Substitutions in a minibinder against the DjlA N-terminal domain

Our target is the co-chaperone DjlA N-terminal domain-containing protein from Chitinophagaceae.

Here is the target sequence: MHSLPIETEQEAAVAILFASVLFTGQQLTQAQIEHLSRMLVMSARFRGHSLNDLTRKALSLQAEHGSKKLIEEAAPLVDEEFKETLFAMACEIMTADGKVDEKESEIIAMIAIYLGLSMETMKMILTTYMIRNRWNIQIIERE

And here is our starting minibinder: MTLEELRERGQRRFSRDPKKAEAFEEEFEKYEEVYEEIMEETGLSEEEVVFILRIFFDVFAFILQ

Predicted complex (target, then binder):
């Protein structure tokens, strides 16, 4: 097995975020692209990096390798102190479009696993985002 | 989904392996504690809290396999 060509923490973080939204098999909407872009522009962690280059690389890696492998390979490159923030960013994207289902829960669980987050950290962050979005979110259960 | 329905899902998932089934029941005791805590401290509904616990279950199932 060959390592993916992820060189920086910023590349890894952006790859994880795009992997999460693309896991459902749907193409990115313009609204999703804009939401991700706003999140990244507002984060000091990405200052000095080309968001266009980061995005293009993330999309290419996801298309070639799929979301699960990309998350597995990228997560160790995320600096320890940024892991909780990155998880929160992924939860923000998951809850922002008003619908969550089993695929979204599956990919968020994988992100938490590979980032090595504790149950307590997951509890805090997930509870916050459920409260943040409860009036706009529909939980979809597959039959 | 209710909390009991999540328990039933885990029981079915691990029904063929007694050791994993026992591990799941121990894990589910933690889910009950988390459920009670969140229900007490927030205004979230059972469905909303159980969605959080479904994510916990997905983590547990991944690690256990």
């Amino acid at each position: 097995m060959h390592s993916l060509p992820i060189e920086t923490e910023q590349e890894a973080a952006v790859a994880i975020l795009f992997a999460s939204v693309l896991f459902t098999g749907q193409q990115l909407t313009q609204a999703q692209i804009e939401h991700l872009s706003r999140m990244l522009v507002m984060s000091a962690r990405f200052r000095g990096h080309s968001l266009n280059d980061l995005t293009r690389k993330a999309l290419s890696l996801q298309a070639e390798h799929g979301s699960k492998k990309l998350i597995e390979e990228a997560a160790p490159l995320v600096d320890e102190e940024f892991k909780e923030t990155l998880f929160a960013m992924a939860c923000e994207i998951m809850t922002a479009d008003g619908k969550v289902d089993e695929k979204e829960s599956e990919i968020i669980a994988m992100i938490a696993i590979y980032l090595g987050l504790s149950m307590e950290t997951m509890k805090m962050i997930l509870t916050t985002y459920m409260i943040r979005n409860r009036w706009n979110i529909q939980i979809i259960e597959r039959e | 989904m209710t909390l009991e329905e999540l328990r039933e899902r885990g029981q079915r998932r691990f029904s063929r392996d007694p050791k994993k089934a026992e591990a799941f029941e121990e894990e589910f005791e933690k889910y009950e504690e988390v459920y009670e805590e969140i229900m007490e401290e927030t205004g979230l509904s059972e469905e909303e809290v159980v969605f959080i616990l479904r994510i916990f279950f997905d983590v547990f199932a991944f690690i256990l396999q």

Every structure and every change in binding we discuss is predicted by computation, and none is confirmed by measurement.

If we take the binder's valine 34 to isoleucine, what we see is tighter predicted binding. Val34, in helix 2, rests against the target's Lys123. Isoleucine keeps that contact and also reaches the target's Met119, so its extra carbon probably helps by covering more nonpolar surface. This candidate becomes the baseline, the design we build on and compare against.

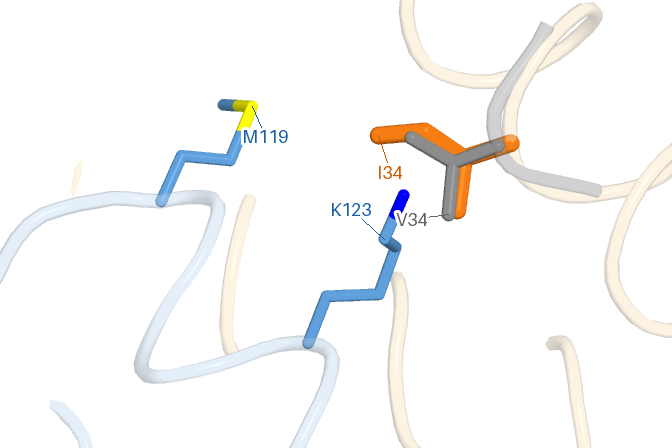
Valine 34 to isoleucine, with the old side chain in gray, the new one in orange, and the target's Met119 and Lys123 in blue. Each close-up shows one of several predicted models, with close polar atoms joined by dashes; a bond that most other predictions lack is treated as absent in the text.

After phenylalanine 56 to leucine together with valine 59 to aspartate, both in helix 3, predicted affinity is greatly reduced. Leu56 still meets the target's Met119 and Met122 but loses Lys123. Asp59 loses the target's Ala109 and holds a charge against Ile113 and Met122. Burying that charge is probably costly, though we cannot separate the two substitutions. We keep neither.

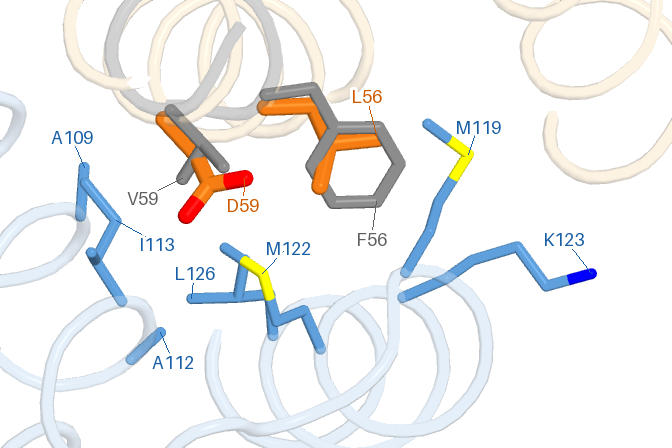
Phenylalanine 56 to leucine and valine 59 to aspartate, with target residues including Ala109, Ile113, Met119, Met122 and Lys123.

Introduced into the baseline, isoleucine 52 to proline produces a large loss in predicted binding. Ile52 nestles against the target's Leu126, Thr127 and Met130, whereas the proline candidate cannot be placed reliably on the target. Proline lacks the backbone hydrogen that a helix needs, so it may distort helix 3. The baseline stands.

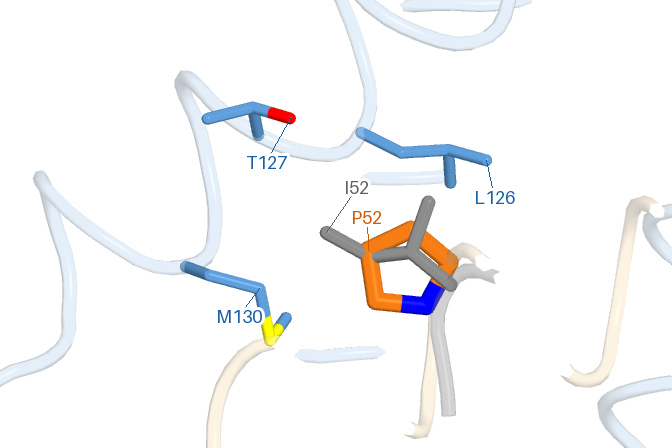
Isoleucine 52 to proline, beside the target's Leu126, Thr127 and Met130.

Modelling glutamate 47 to glutamine suggests essentially unchanged binding. Glu47, in helix 3, touches the target's Ile139 and sits near the like charge of Glu141. Glutamine keeps the first contact and forms a hydrogen bond to Glu141. That looks favorable, yet brings no clear benefit, and we retain glutamate.

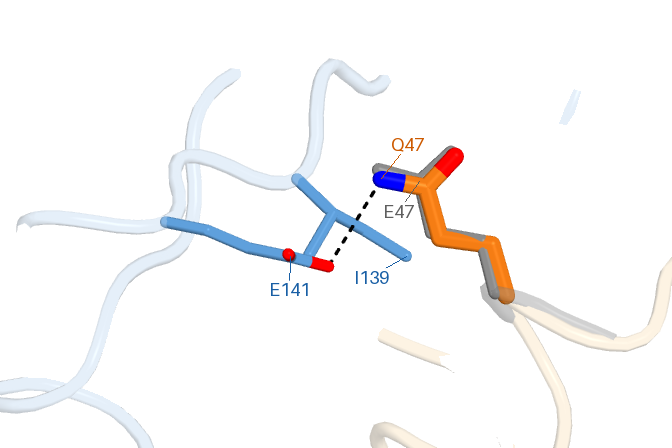
Glutamate 47 to glutamine, beside the target's Ile139 and Glu141.

Next comes isoleucine 52 to tyrosine, and computed affinity worsens sharply. We get no trustworthy bound arrangement, so there are no new contacts to inspect. A reasonable guess is that the space by the target's Leu126, Thr127 and Met130 suits a compact aliphatic group and cannot take a bulky ring. Isoleucine stays.

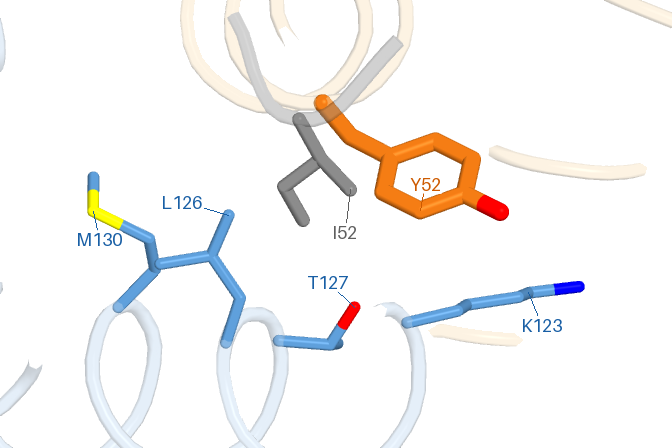
Isoleucine 52 to tyrosine, with the target's Lys123, Leu126, Thr127 and Met130.

If we change glutamate 37 to threonine, we see looser predicted binding. Glu37, in helix 2, forms a salt bridge with the target's Lys123, while the short threonine makes no lasting contact. Farther away, the binder's Glu48 loses its salt bridge to the target's Arg134. Either loss might contribute, and we set this candidate aside.

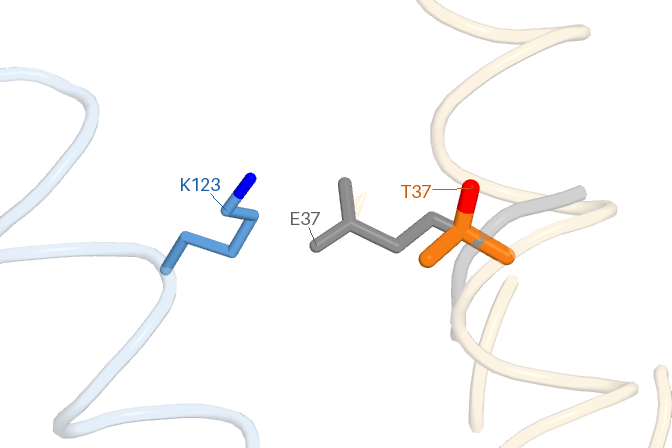
Glutamate 37 to threonine, with the target's Lys123.

After leucine 44 to lysine, expected affinity is much reduced. Leu44 lies in the loop before helix 3, against the target's Met130, Ile131 and Arg134. Lysine gains a hydrogen bond to the Met130 backbone, but gives up Ile131 and brings a positive charge close to Arg134. Repulsion and lost packing probably outweigh the new bond, and we keep leucine.

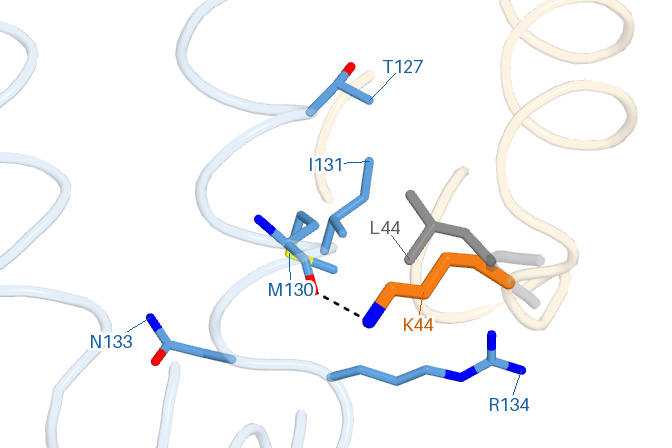
Leucine 44 to lysine, with target residues including Met130, Ile131 and Arg134.

Placed in the baseline, glutamate 37 to arginine produces a steep loss in modelled binding. The complex is too uncertain for us to read its contacts. Since glutamate pairs with the target's Lys123, we can infer that reversing the charge turns attraction into repulsion. The baseline is unchanged.

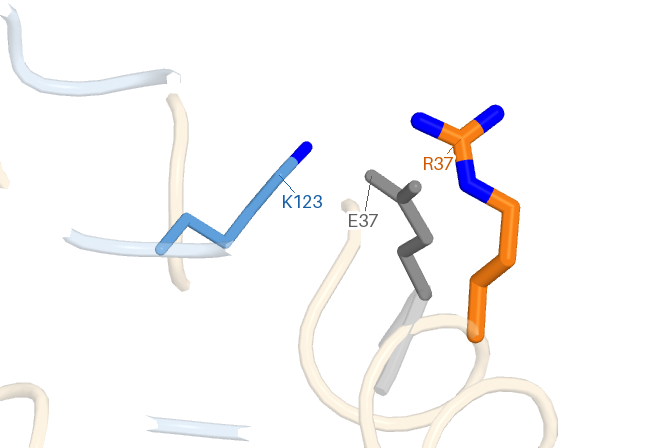
Glutamate 37 to arginine, laid onto the earlier design's pose near the target's Lys123.

Modelling phenylalanine 56 to proline suggests far poorer binding. The ring ordinarily lies across the target's Met119, Met122 and Lys123, and with proline no dependable placement emerges. We are probably both removing a broad nonpolar contact and disturbing helix 3, so this substitution goes no further.

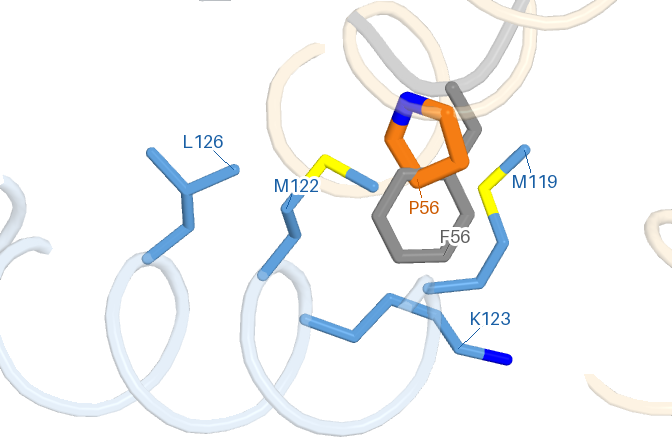
Phenylalanine 56 to proline, with the target's Met119, Met122, Lys123 and Leu126.

Now we have aspartate 58 to asparagine, and predicted affinity improves. Asp58, in helix 3, makes a hydrogen bond to the target's Ser105. Asparagine keeps it, adds one to that serine's backbone, and settles against the target's Glu106. The neutral amide can donate hydrogen bonds, and it probably also relieves repulsion from this acidic stretch of the target. Asn58 joins Ile34 in the baseline.

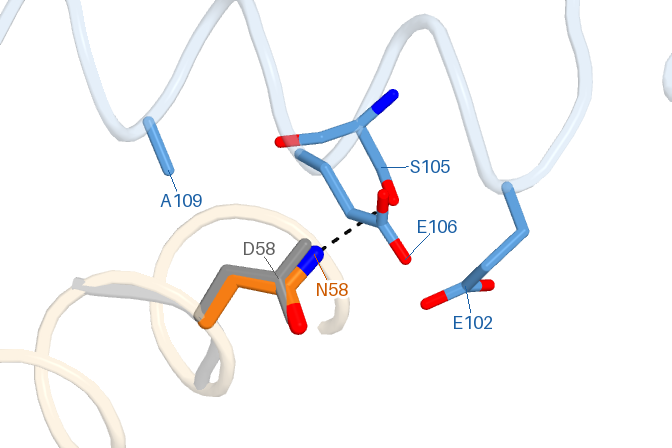
Aspartate 58 to asparagine, with the target's Glu102, Ser105, Glu106 and Ala109.

If we change phenylalanine 56 to threonine, we see much looser predicted binding. Threonine still touches the target's Met119 and Met122 but no longer reaches Lys123. Neighboring contacts shift too: the binder's Val59 picks up Met119 while Ile34 loses it, and Glu37 loses its salt bridge. The large ring appears to support this whole patch, and we keep it.

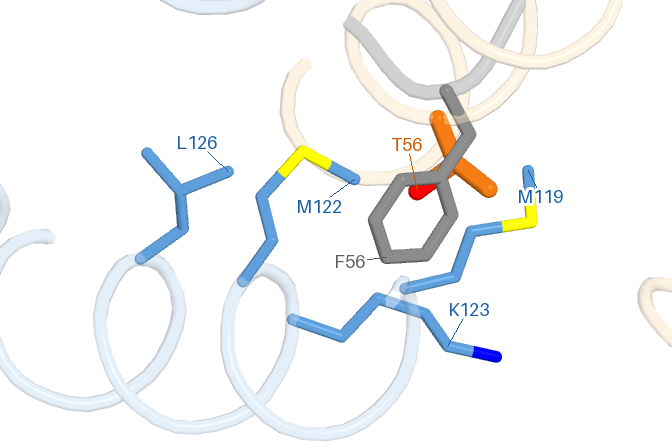
Phenylalanine 56 to threonine, with the target's Met119, Met122, Lys123 and Leu126.

After glutamate 8 to glutamine, computed affinity is about the same. This position is in helix 1, and neither side chain makes a persistent contact with the target, which is presumably why removing the charge matters so little. We stay with the baseline.

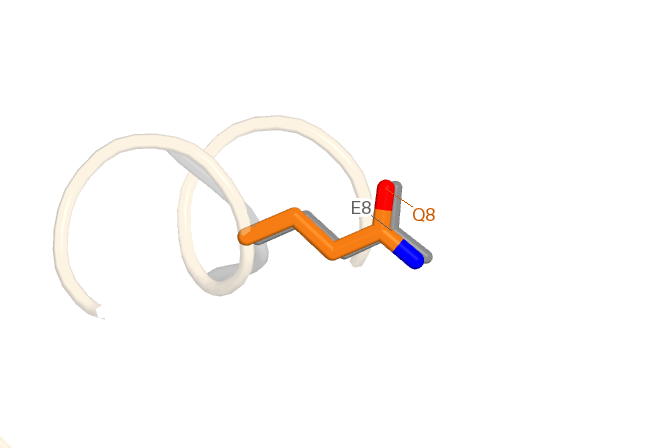
Glutamate 8 to glutamine, with no target residue near enough to draw.

Introduced into the baseline, asparagine 58 to phenylalanine produces little net change in predicted binding. The hydrogen bonds to the target's Ser105 disappear, and the ring instead lies along Glu102, Ser105 and Glu106. Two very different neutral residues fare alike, which suggests that shedding aspartate's charge matters more than any particular hydrogen bond. Asparagine remains.

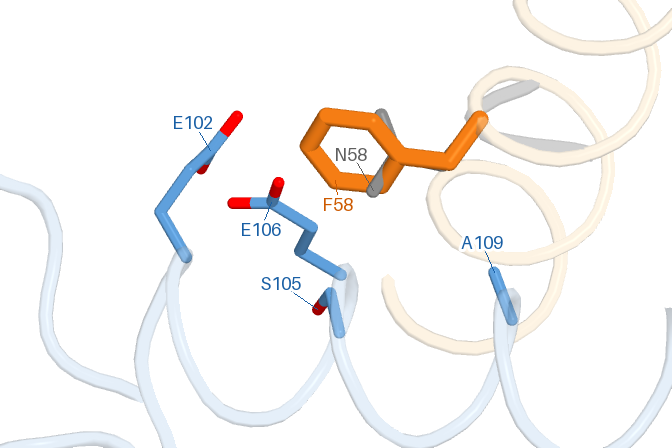
Asparagine 58 to phenylalanine, with the target's Glu102, Ser105, Glu106 and Ala109.

Modelling isoleucine 55 to glutamine along with phenylalanine 62 to tyrosine, both in helix 3, suggests far poorer binding. Gln55 keeps the target's Ser105, Ile108 and Leu126 and bonds to that serine, but loses Ala109. Tyr62 stays on the target's Ile113 and trades packing against Tyr114 for a hydrogen bond. Added polarity seems a poor exchange for nonpolar fit, although we cannot blame either substitution alone. Both are dropped.

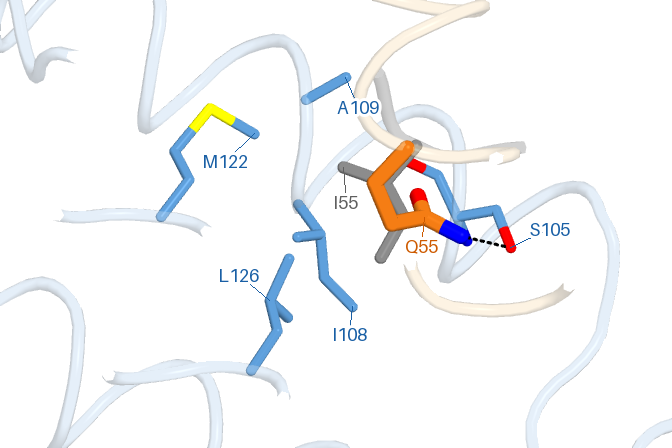
Isoleucine 55 to glutamine, with the target's Ser105, Ile108, Ala109, Met122 and Leu126.

Next is glutamate 37 to tyrosine, and expected affinity is roughly maintained. The salt bridge to the target's Lys123 is gone, and tyrosine finds no stable contact in its place. So that bridge seems dispensable, at least in this baseline. The contacts do not tell us clearly why tyrosine is tolerated when threonine is not. We keep glutamate.

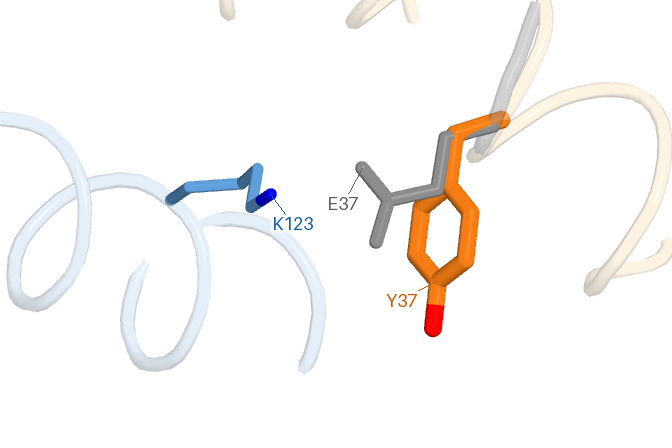
Glutamate 37 to tyrosine, with the target's Lys123.

If we combine methionine 1 to isoleucine with arginine 9 to glutamate, we see looser predicted binding. Met1, at the binder's tip, has a backbone hydrogen bond to the target's Glu141, which Ile1 only grazes. Arg9, in helix 1, forms a salt bridge with the target's Glu102, while Glu9 has no regular partner. Charge reversal is a plausible cause, but it is not tested alone. Neither substitution is kept.

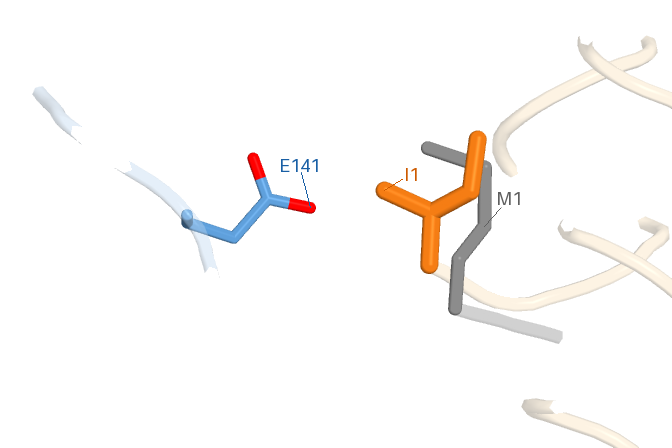
Methionine 1 to isoleucine, with the target's Glu141.

After glutamate 48 to glutamine together with valine 59 to alanine, both in helix 3, predicted affinity is improved. Gln48 stays against the target's Met130, lets go of Ile139, and replaces the salt bridge to Arg134 with a hydrogen bond to its backbone. Ala59 keeps the target's Ile113 but loses Ala109 and Met122. Meanwhile the binder's Phe51 gains the target's Asp101 and Met130, and the binder's Asn58 swaps its bond to the Ser105 backbone for one to Glu102. Perhaps the helix seats itself better, but we cannot assign the credit. Both substitutions enter the baseline.

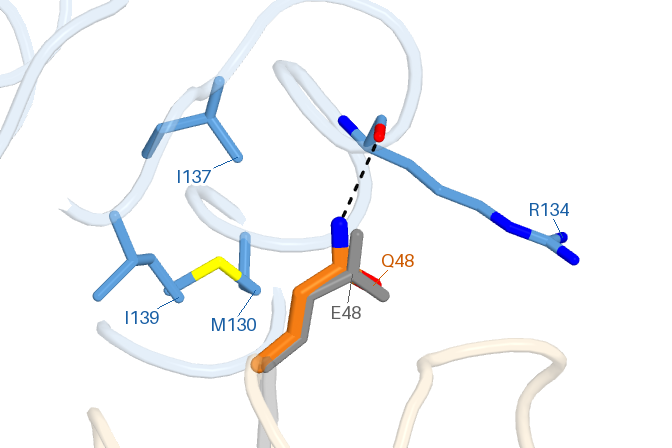
Glutamate 48 to glutamine, with the target's Met130, Arg134, Ile137 and Ile139.

That gives us our best design, carrying Ile34, Gln48, Asn58 and Ala59. It is predicted to bind far better than the starting one, and its interface is modelled with confidence.

Here is its sequence: MTLEELRERGQRRFSRDPKKAEAFEEEFEKYEEIYEEIMEETGLSEEQVVFILRIFFNAFAFILQ

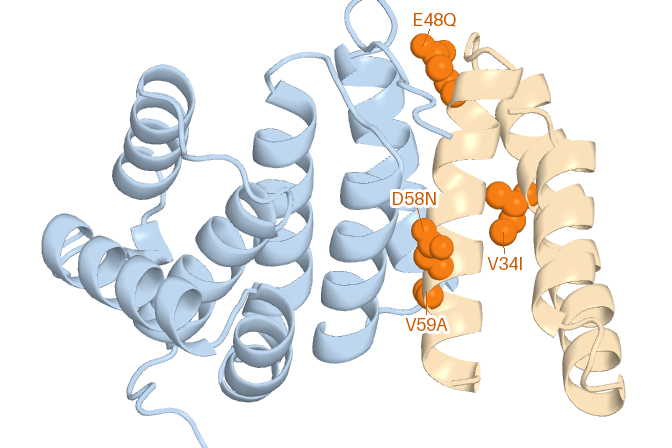
The whole final complex, with the target in pale blue, the binder in pale orange, and side chains that differ from the start as orange spheres.

So what does this target want from a binder? The predictions favor a nonpolar face on an unbroken helix 3. They prefer a compact isoleucine at 52 against the target's Leu126, Thr127 and Met130, and a large aromatic ring at 56 against its Met119, Met122 and Lys123. The binder's Ile34 and Leu44 extend that surface. Its Ile55 and Phe62 also appear best left nonpolar, though we only see them changed together.

Around that core, the predictions favor a neutral residue at 58, facing the target's glutamates, and glutamine at 48 paired with a small alanine at 59. Position 37 accepts glutamate or tyrosine better than threonine, and the binder's Arg9 is probably worth keeping opposite the target's Glu102.

What they discourage is proline at 52 or 56, a bulky ring at 52, a small side chain at 56, positive charge at 37 or 44 near the target's Lys123 and Arg134, and probably negative charge at 59. In these models, an extra hydrogen bond is no guarantee of tighter binding, especially when it comes at the expense of nonpolar contact.